The starting design is a helical minibinder of 63 residues, which lays its second and third helices against a protein adenylyltransferase.

Target sequence: MRREAALKILREHKKDLEGRYGITKLGMFGSVARDEAVDSSDVDVVVEMAPDMLARASLKDELETLLNTKVDIVRYWRRMNQYLKRRIDNEALYV

Starting design: SFEELETEAIKKAKEFKKYPPNSPKAKAAFAELKKALSNIDENLSEPEKKIILMIILSILKSQ

The binder's Leu37, Ile40, Lys49 and Leu53 gather around the target's Met53, while Phe30, Leu37 and Leu60 cover the target's Leu54. Salt bridges border this nonpolar patch, joining binder Lys34 to target Asp52, binder Asp41 to target Arg56 and Arg75, and binder Glu42 to that same Arg75. All structures and binding outcomes here are predicted, not measured. Every substitution is made in the binder, on the best design so far, called the parent sequence.

Problem: A variant with glutamate in place of Asp41 is predicted to bind about as well as the parent sequence. True or false?

Solution: False; predicted binding is far worse. Asp41, on helix 2, rests against the target's Pro51 and Met53 while pairing with Arg56 and Arg75. With glutamate, the binder has no reliable placement on the target. The charge is the same, so the extra methylene probably carries the carboxylate out of position.

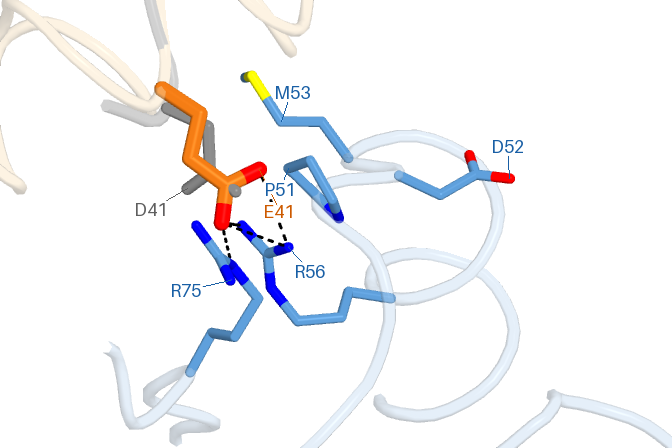
Glutamate (new, orange) in place of Asp41 (old, gray), with target residues including Met53, Arg56 and Arg75 in blue. Throughout, dashed lines are the polar contacts of just the one model drawn; the text counts only contacts that most of the models share.

Problem: Do lysine in place of Ile40 and alanine in place of Asp41 together push predicted affinity up or down?

Solution: Down, a long way. In the parent sequence, Ile40 touches the target's Met53 and Asp41 holds its arginines, but the variant cannot be placed with confidence. Removing an acid and adding a positive charge beside arginines could both hurt, and this variant does not separate the effects.

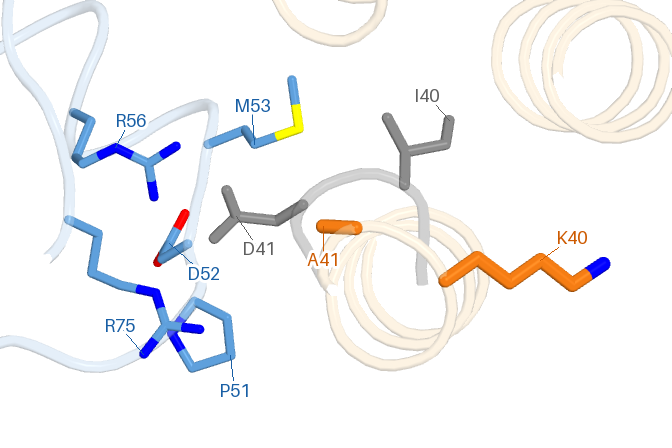
Lysine in place of Ile40 and alanine in place of Asp41, overlaid on the parent pose beside target Met53, Arg56 and Arg75.

Problem: How is binding affected by tyrosine in place of Phe16 and asparagine in place of Gln63?

Solution: Hardly at all, in the prediction. Neither position 16, on helix 1, nor position 63, at the chain's end, keeps a steady hold on the target before or after. Binder Glu46 slips off target Leu84, and binder Leu53 off target Met53, at no evident cost. The parent sequence stays.

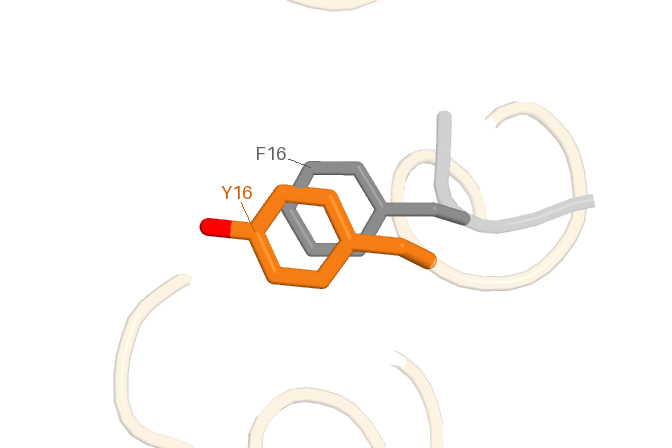
Tyrosine in place of Phe16, with no target residue close enough to draw.

Problem: Is the effect of leucine in place of Asp41 on affinity positive, negative or null?

Solution: Strongly negative, as modelled. Leucine resembles aspartate in shape but has no charge to offer the target's Arg56 and Arg75, and no convincing complex forms. A nonpolar side chain apparently cannot replace those salt bridges, even with the target's Pro51 and Met53 nearby.

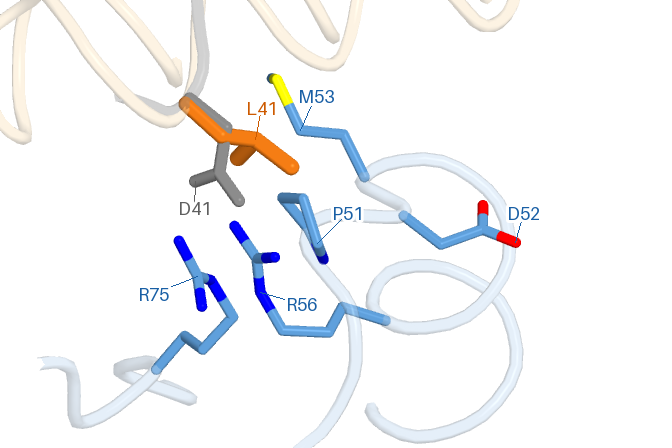
Leucine in place of Asp41, overlaid on the parent pose beside target Pro51, Met53, Arg56 and Arg75.

Problem: What would you expect from valine in place of Ile40?

Solution: Expect stronger binding, probably. Valine, a carbon smaller, still sits against the target's Met53. Elsewhere, binder Ser38 loses its hydrogen bond to the backbone of target Pro51, and binder Glu46 and Leu53 ease away from target Leu84 and Met53, respectively. The smaller side chain may let helix 2 settle more comfortably, though the contacts do not explain the gain. This variant becomes the parent sequence.

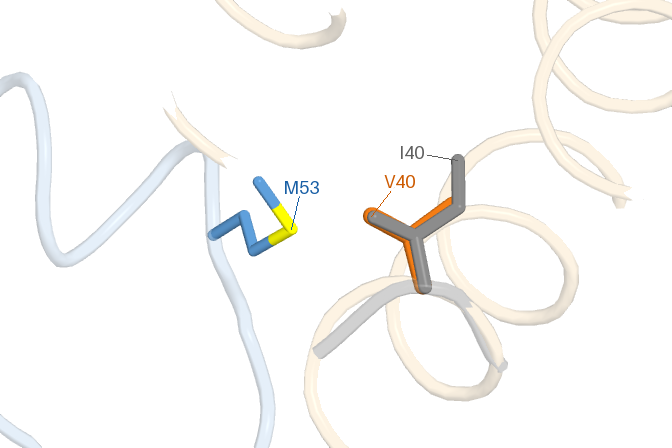
Valine in place of Ile40, beside target Met53.

Problem: Would a variant with asparagine in place of Tyr19 and proline in place of Glu46 bind more weakly than the parent sequence, or more strongly?

Solution: Much more weakly, by prediction. Loop position 19 has no lasting target contact in either form. Glu46, early in helix 3, grazes the target's Ile73 and Leu84, and proline gives that up. So small a loss hardly explains the drop. Proline may distort the backbone, or Tyr19 may support the fold, but neither substitution can be singled out.

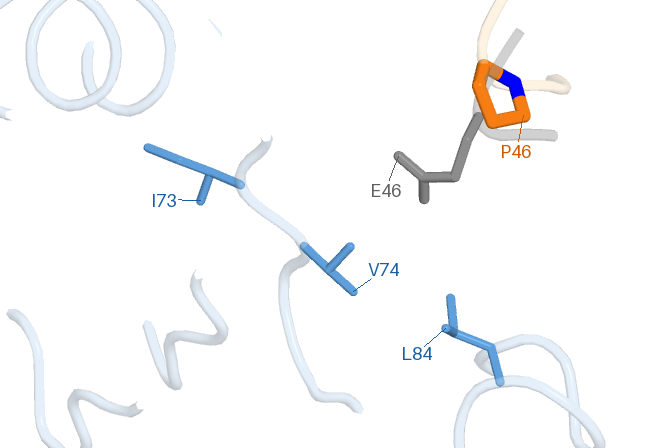
Proline in place of Glu46, with target Ile73, Val74 and Leu84.

Problem: Serine in place of Asp41 leaves predicted binding about equal to that of the parent sequence. True or false?

Solution: False; the variant fares far worse and finds no dependable binding position. Serine is small and can form hydrogen bonds, but its neutral hydroxyl cannot reproduce aspartate's salt bridges to the target's Arg56 and Arg75. Polarity alone seems insufficient.

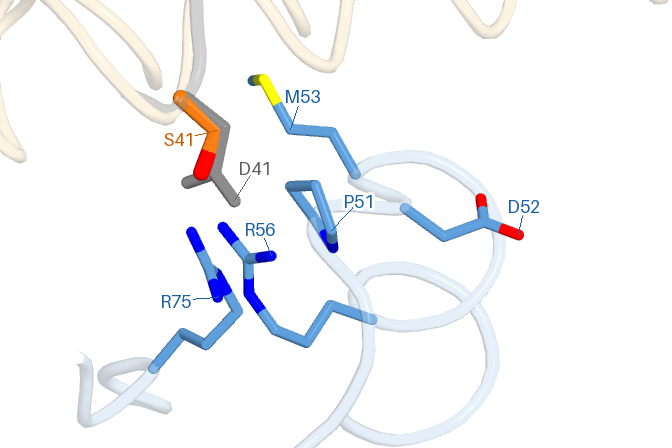
Serine in place of Asp41, overlaid on the parent pose beside target Met53, Arg56 and Arg75.

Problem: In your opinion, does tryptophan in place of Asp41 move affinity up or down?

Solution: Computed affinity goes sharply down. Where aspartate fits between the target's Pro51, Met53 and arginines, tryptophan brings a large uncharged ring, and the binder's placement becomes uncertain. Crowding may contribute, but since smaller replacements also fail, the site seems to need both aspartate's charge and its short reach.

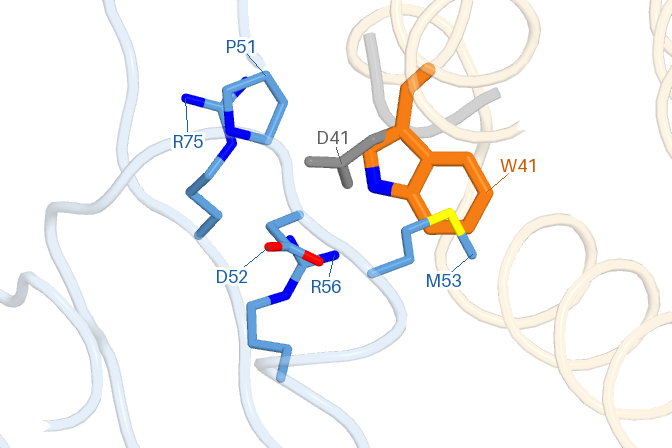
Tryptophan in place of Asp41, overlaid on the parent pose beside target Pro51, Met53, Arg56 and Arg75.

Problem: How is binding affected by phenylalanine in place of Ile56 and isoleucine in place of Leu60?

Solution: Very negatively, the prediction says. Both positions lie on helix 3, where Ile56 brushes the target's Leu54 and Leu60 leans on it. The variant yields no trustworthy complex, although both new residues are hydrophobic. Shape probably matters here, with either the aromatic ring or the shifted branch, or both, responsible.

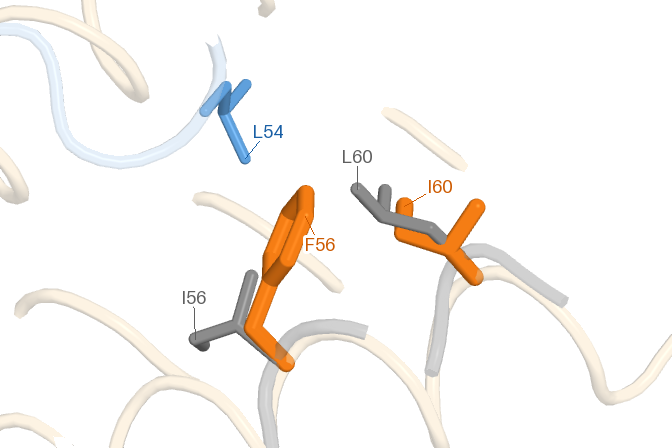
Phenylalanine in place of Ile56 and isoleucine in place of Leu60, with target Leu54.

Problem: Is the combined effect of valine in place of Asn39 and threonine in place of Pro47 positive, negative or null?

Solution: Positive for predicted affinity. Neither position 39, on helix 2, nor position 47, on helix 3, engages the target steadily before or after, so direct contacts offer no explanation. The substitutions may alter how the helices sit together, and their shares of the gain are unknown. Both join Val40 in the new parent sequence.

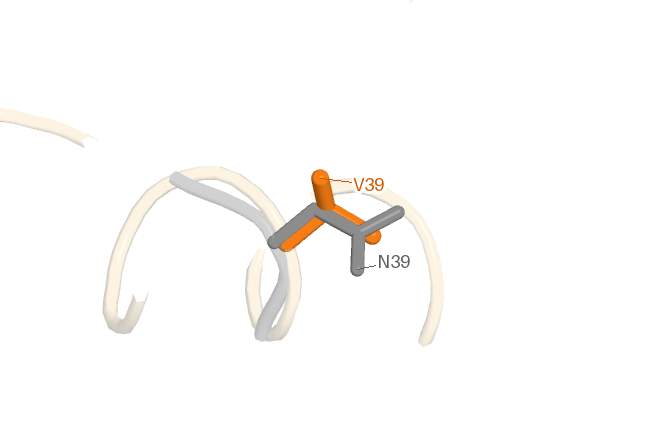
Valine in place of Asn39, with no target residue near enough to show.

Problem: What would you expect if the binder carried proline in place of Ile56?

Solution: Expect far weaker binding. Ile56 has only a glancing contact with the target's Leu54, yet the variant loses any well-defined placement. Proline lacks the backbone hydrogen needed in the middle of a helix, so it may bend helix 3 as well as remove isoleucine's packing.

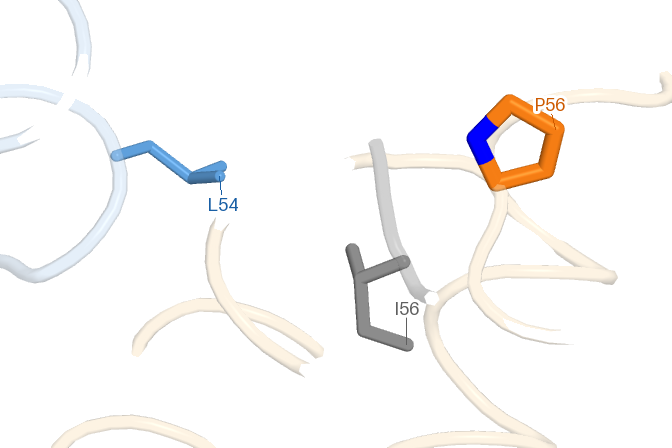
Proline in place of Ile56, overlaid on the parent pose beside target Leu54.

Problem: Would a variant with arginine in place of Lys34 bind more weakly or more strongly?

Solution: Probably neither; the predictions are roughly equal. Arginine preserves the salt bridge from helix 2 to the target's Asp52 and also lies against that residue, while binder Leu60 loses touch with target Leu54. Either positive side chain appears to serve, and the parent sequence keeps lysine.

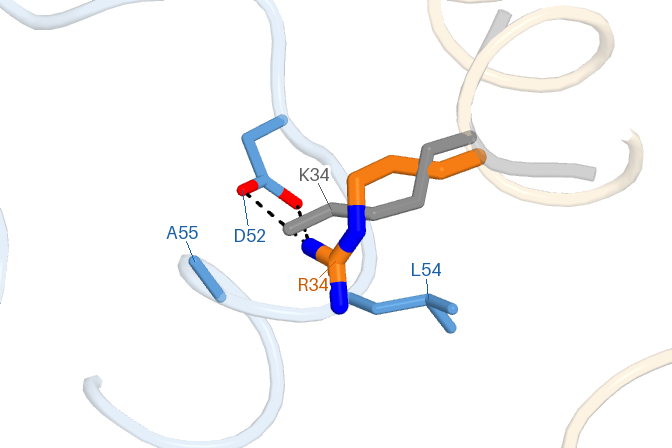
Arginine in place of Lys34, with target Asp52, Leu54 and Ala55.

Problem: A variant with lysine in place of Ile55 is predicted to bind about as well as the parent sequence. True or false?

Solution: True. Although position 55 belongs to helix 3, neither side chain makes a sustained contact with the target. That probably explains why a charge is tolerated there. The substitution is not carried forward.

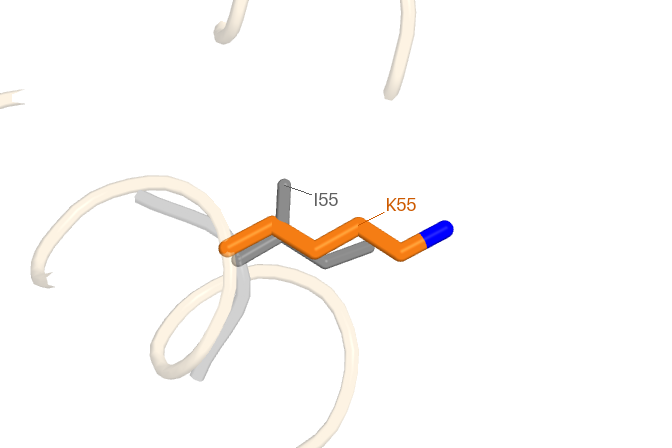
Lysine in place of Ile55, with no target residue within drawing range.

Problem: Would you say tryptophan in place of Ile56 pushes affinity up or down?

Solution: Steeply down, as computed. Isoleucine's light touch on the target's Leu54 gives way to a complex with no settled arrangement. The bulky ring may disturb packing within the binder or against the target. Taken with the proline result, this suggests that Ile56 matters more than its faint contact implies.

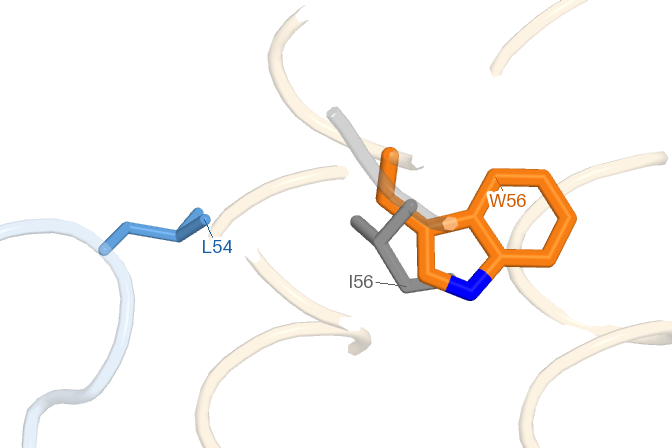
Tryptophan in place of Ile56, overlaid on the parent pose beside target Leu54.

Problem: How is binding affected by glutamine in place of Lys14?

Solution: It isn't, really, in the prediction. This helix 1 position stays off the interface with either residue, so its charge seems to matter little. The parent sequence is unchanged.

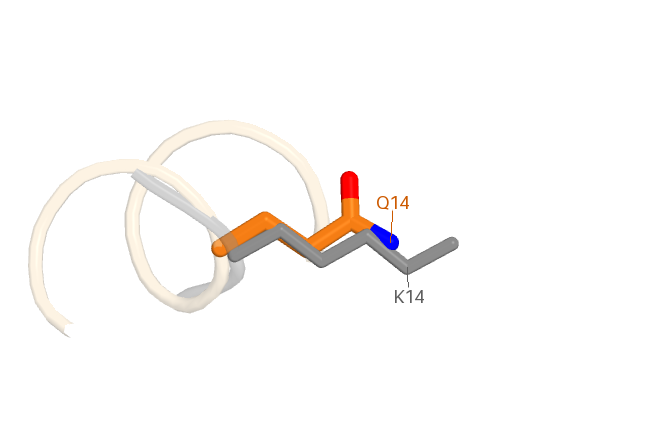
Glutamine in place of Lys14, with no target residue close enough to appear.

Problem: Is the effect of arginine in place of Lys34, together with alanine in place of Ser62, positive, negative or null?

Solution: Essentially null for modelled affinity. Arginine touches the target's Asp52, this time without lysine's salt bridge, and binder Leu60 again leaves target Leu54. Position 62, in the tail, has no regular target partner either way. This part of the interface appears to have some slack, and neither substitution is kept.

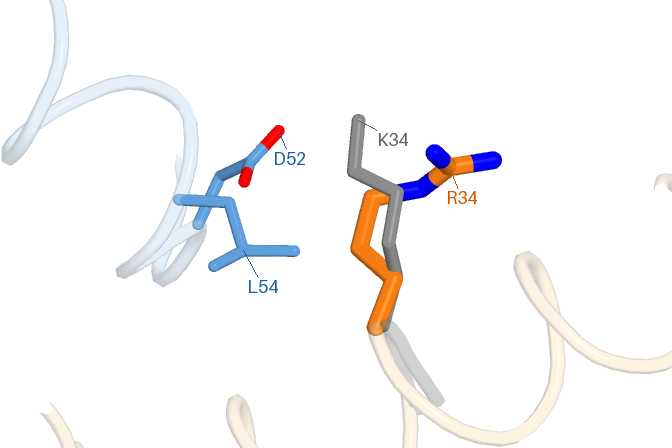
Arginine in place of Lys34, with target Asp52 and Leu54.

Problem: What would you expect from lysine in place of Ser38 and leucine in place of Glu46?

Solution: Expect much weaker binding. Position 38, on helix 2, still meets the target's Pro51, but position 46 trades its contact with target Leu84 for a faint one with Val74. Binder Glu42 loses its salt bridge to target Arg75, and binder Lys49 and Leu60 part from target Met53 and Leu54. The added net positive charge may suit this arginine-bearing surface poorly, though either substitution could drive the loss.

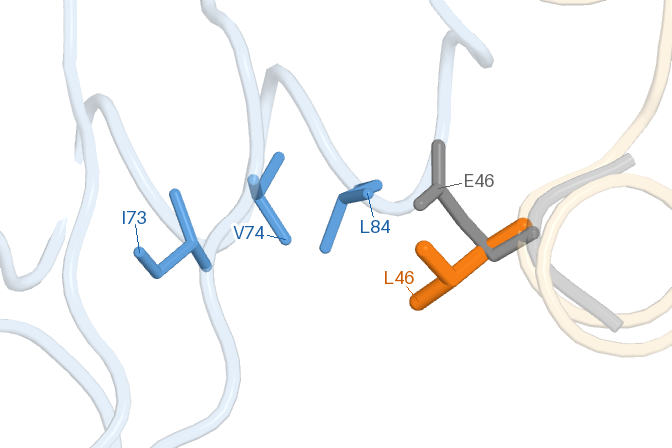
Leucine in place of Glu46, with target Ile73, Val74 and Leu84.

Problem: Would a variant with glutamine in place of Lys49 bind more weakly than the parent sequence, or more strongly?

Solution: Far more weakly, according to the prediction. Lys49, on helix 3, lies along the target's Met53, close to the like charge of Arg56. Glutamine keeps the Met53 contact and forms a hydrogen bond to Arg56, which looks favorable locally. However, a salt bridge between binder Lys50 and target Asp72 disappears. That may contribute, but the contacts do not clearly account for so large a drop.

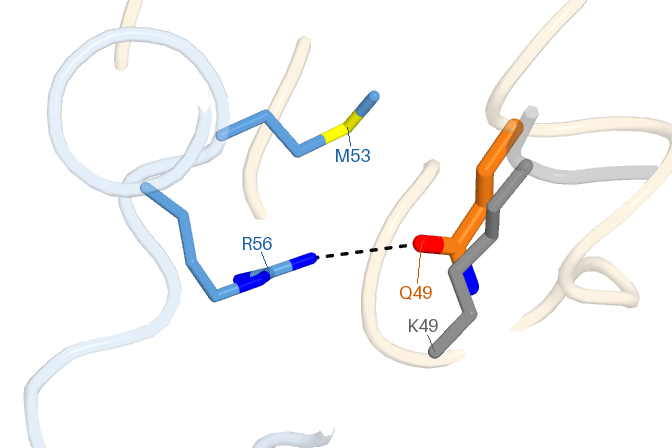
Glutamine in place of Lys49, with target Met53 and Arg56.

The best design overall carries valine in place of Asn39, valine in place of Ile40 and threonine in place of Pro47. Its interface is confidently modelled, and it is predicted to bind far better than the starting design.

Final design: SFEELETEAIKKAKEFKKYPPNSPKAKAAFAELKKALSVVDENLSETEKKIILMIILSILKSQ

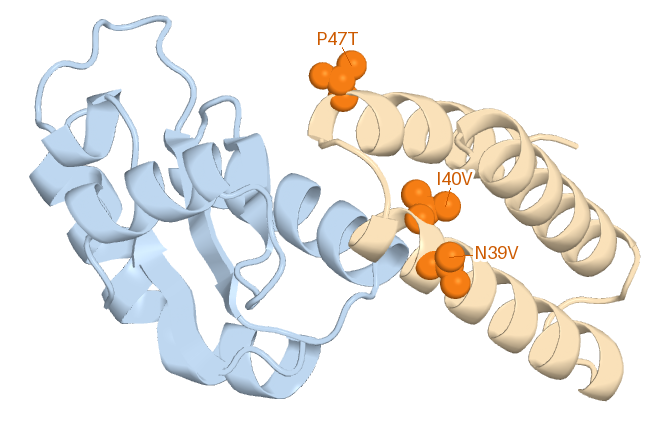
The final complex, with the target pale blue, the binder pale orange and the side chains that differ from the start as orange spheres.

The predictions favor a binder that covers the target's Met53 and Leu54 with nonpolar side chains and meets its Arg56 and Arg75 with acids. The clearest requirement is aspartate at binder position 41, where longer, neutral and bulky replacements all fare badly. Beside it, Glu42 also pairs with target Arg75. The binder's Phe30, Leu37, Val40 and Leu60 supply the nonpolar cover, with valine preferred to isoleucine at 40, and Leu53 rests on target Ala57. Position 34 accepts lysine or arginine opposite target Asp52.

On helix 3, the predictions favor keeping Ile56 and Lys49, with Lys50 facing target Asp72. Glu46 is worth retaining and the Val39 and Thr47 pair worth including, although the evidence for these comes only from double substitutions. Avoid proline or a large ring at 56 and glutamine at 49, and be wary of adding net positive charge around positions 38 to 46.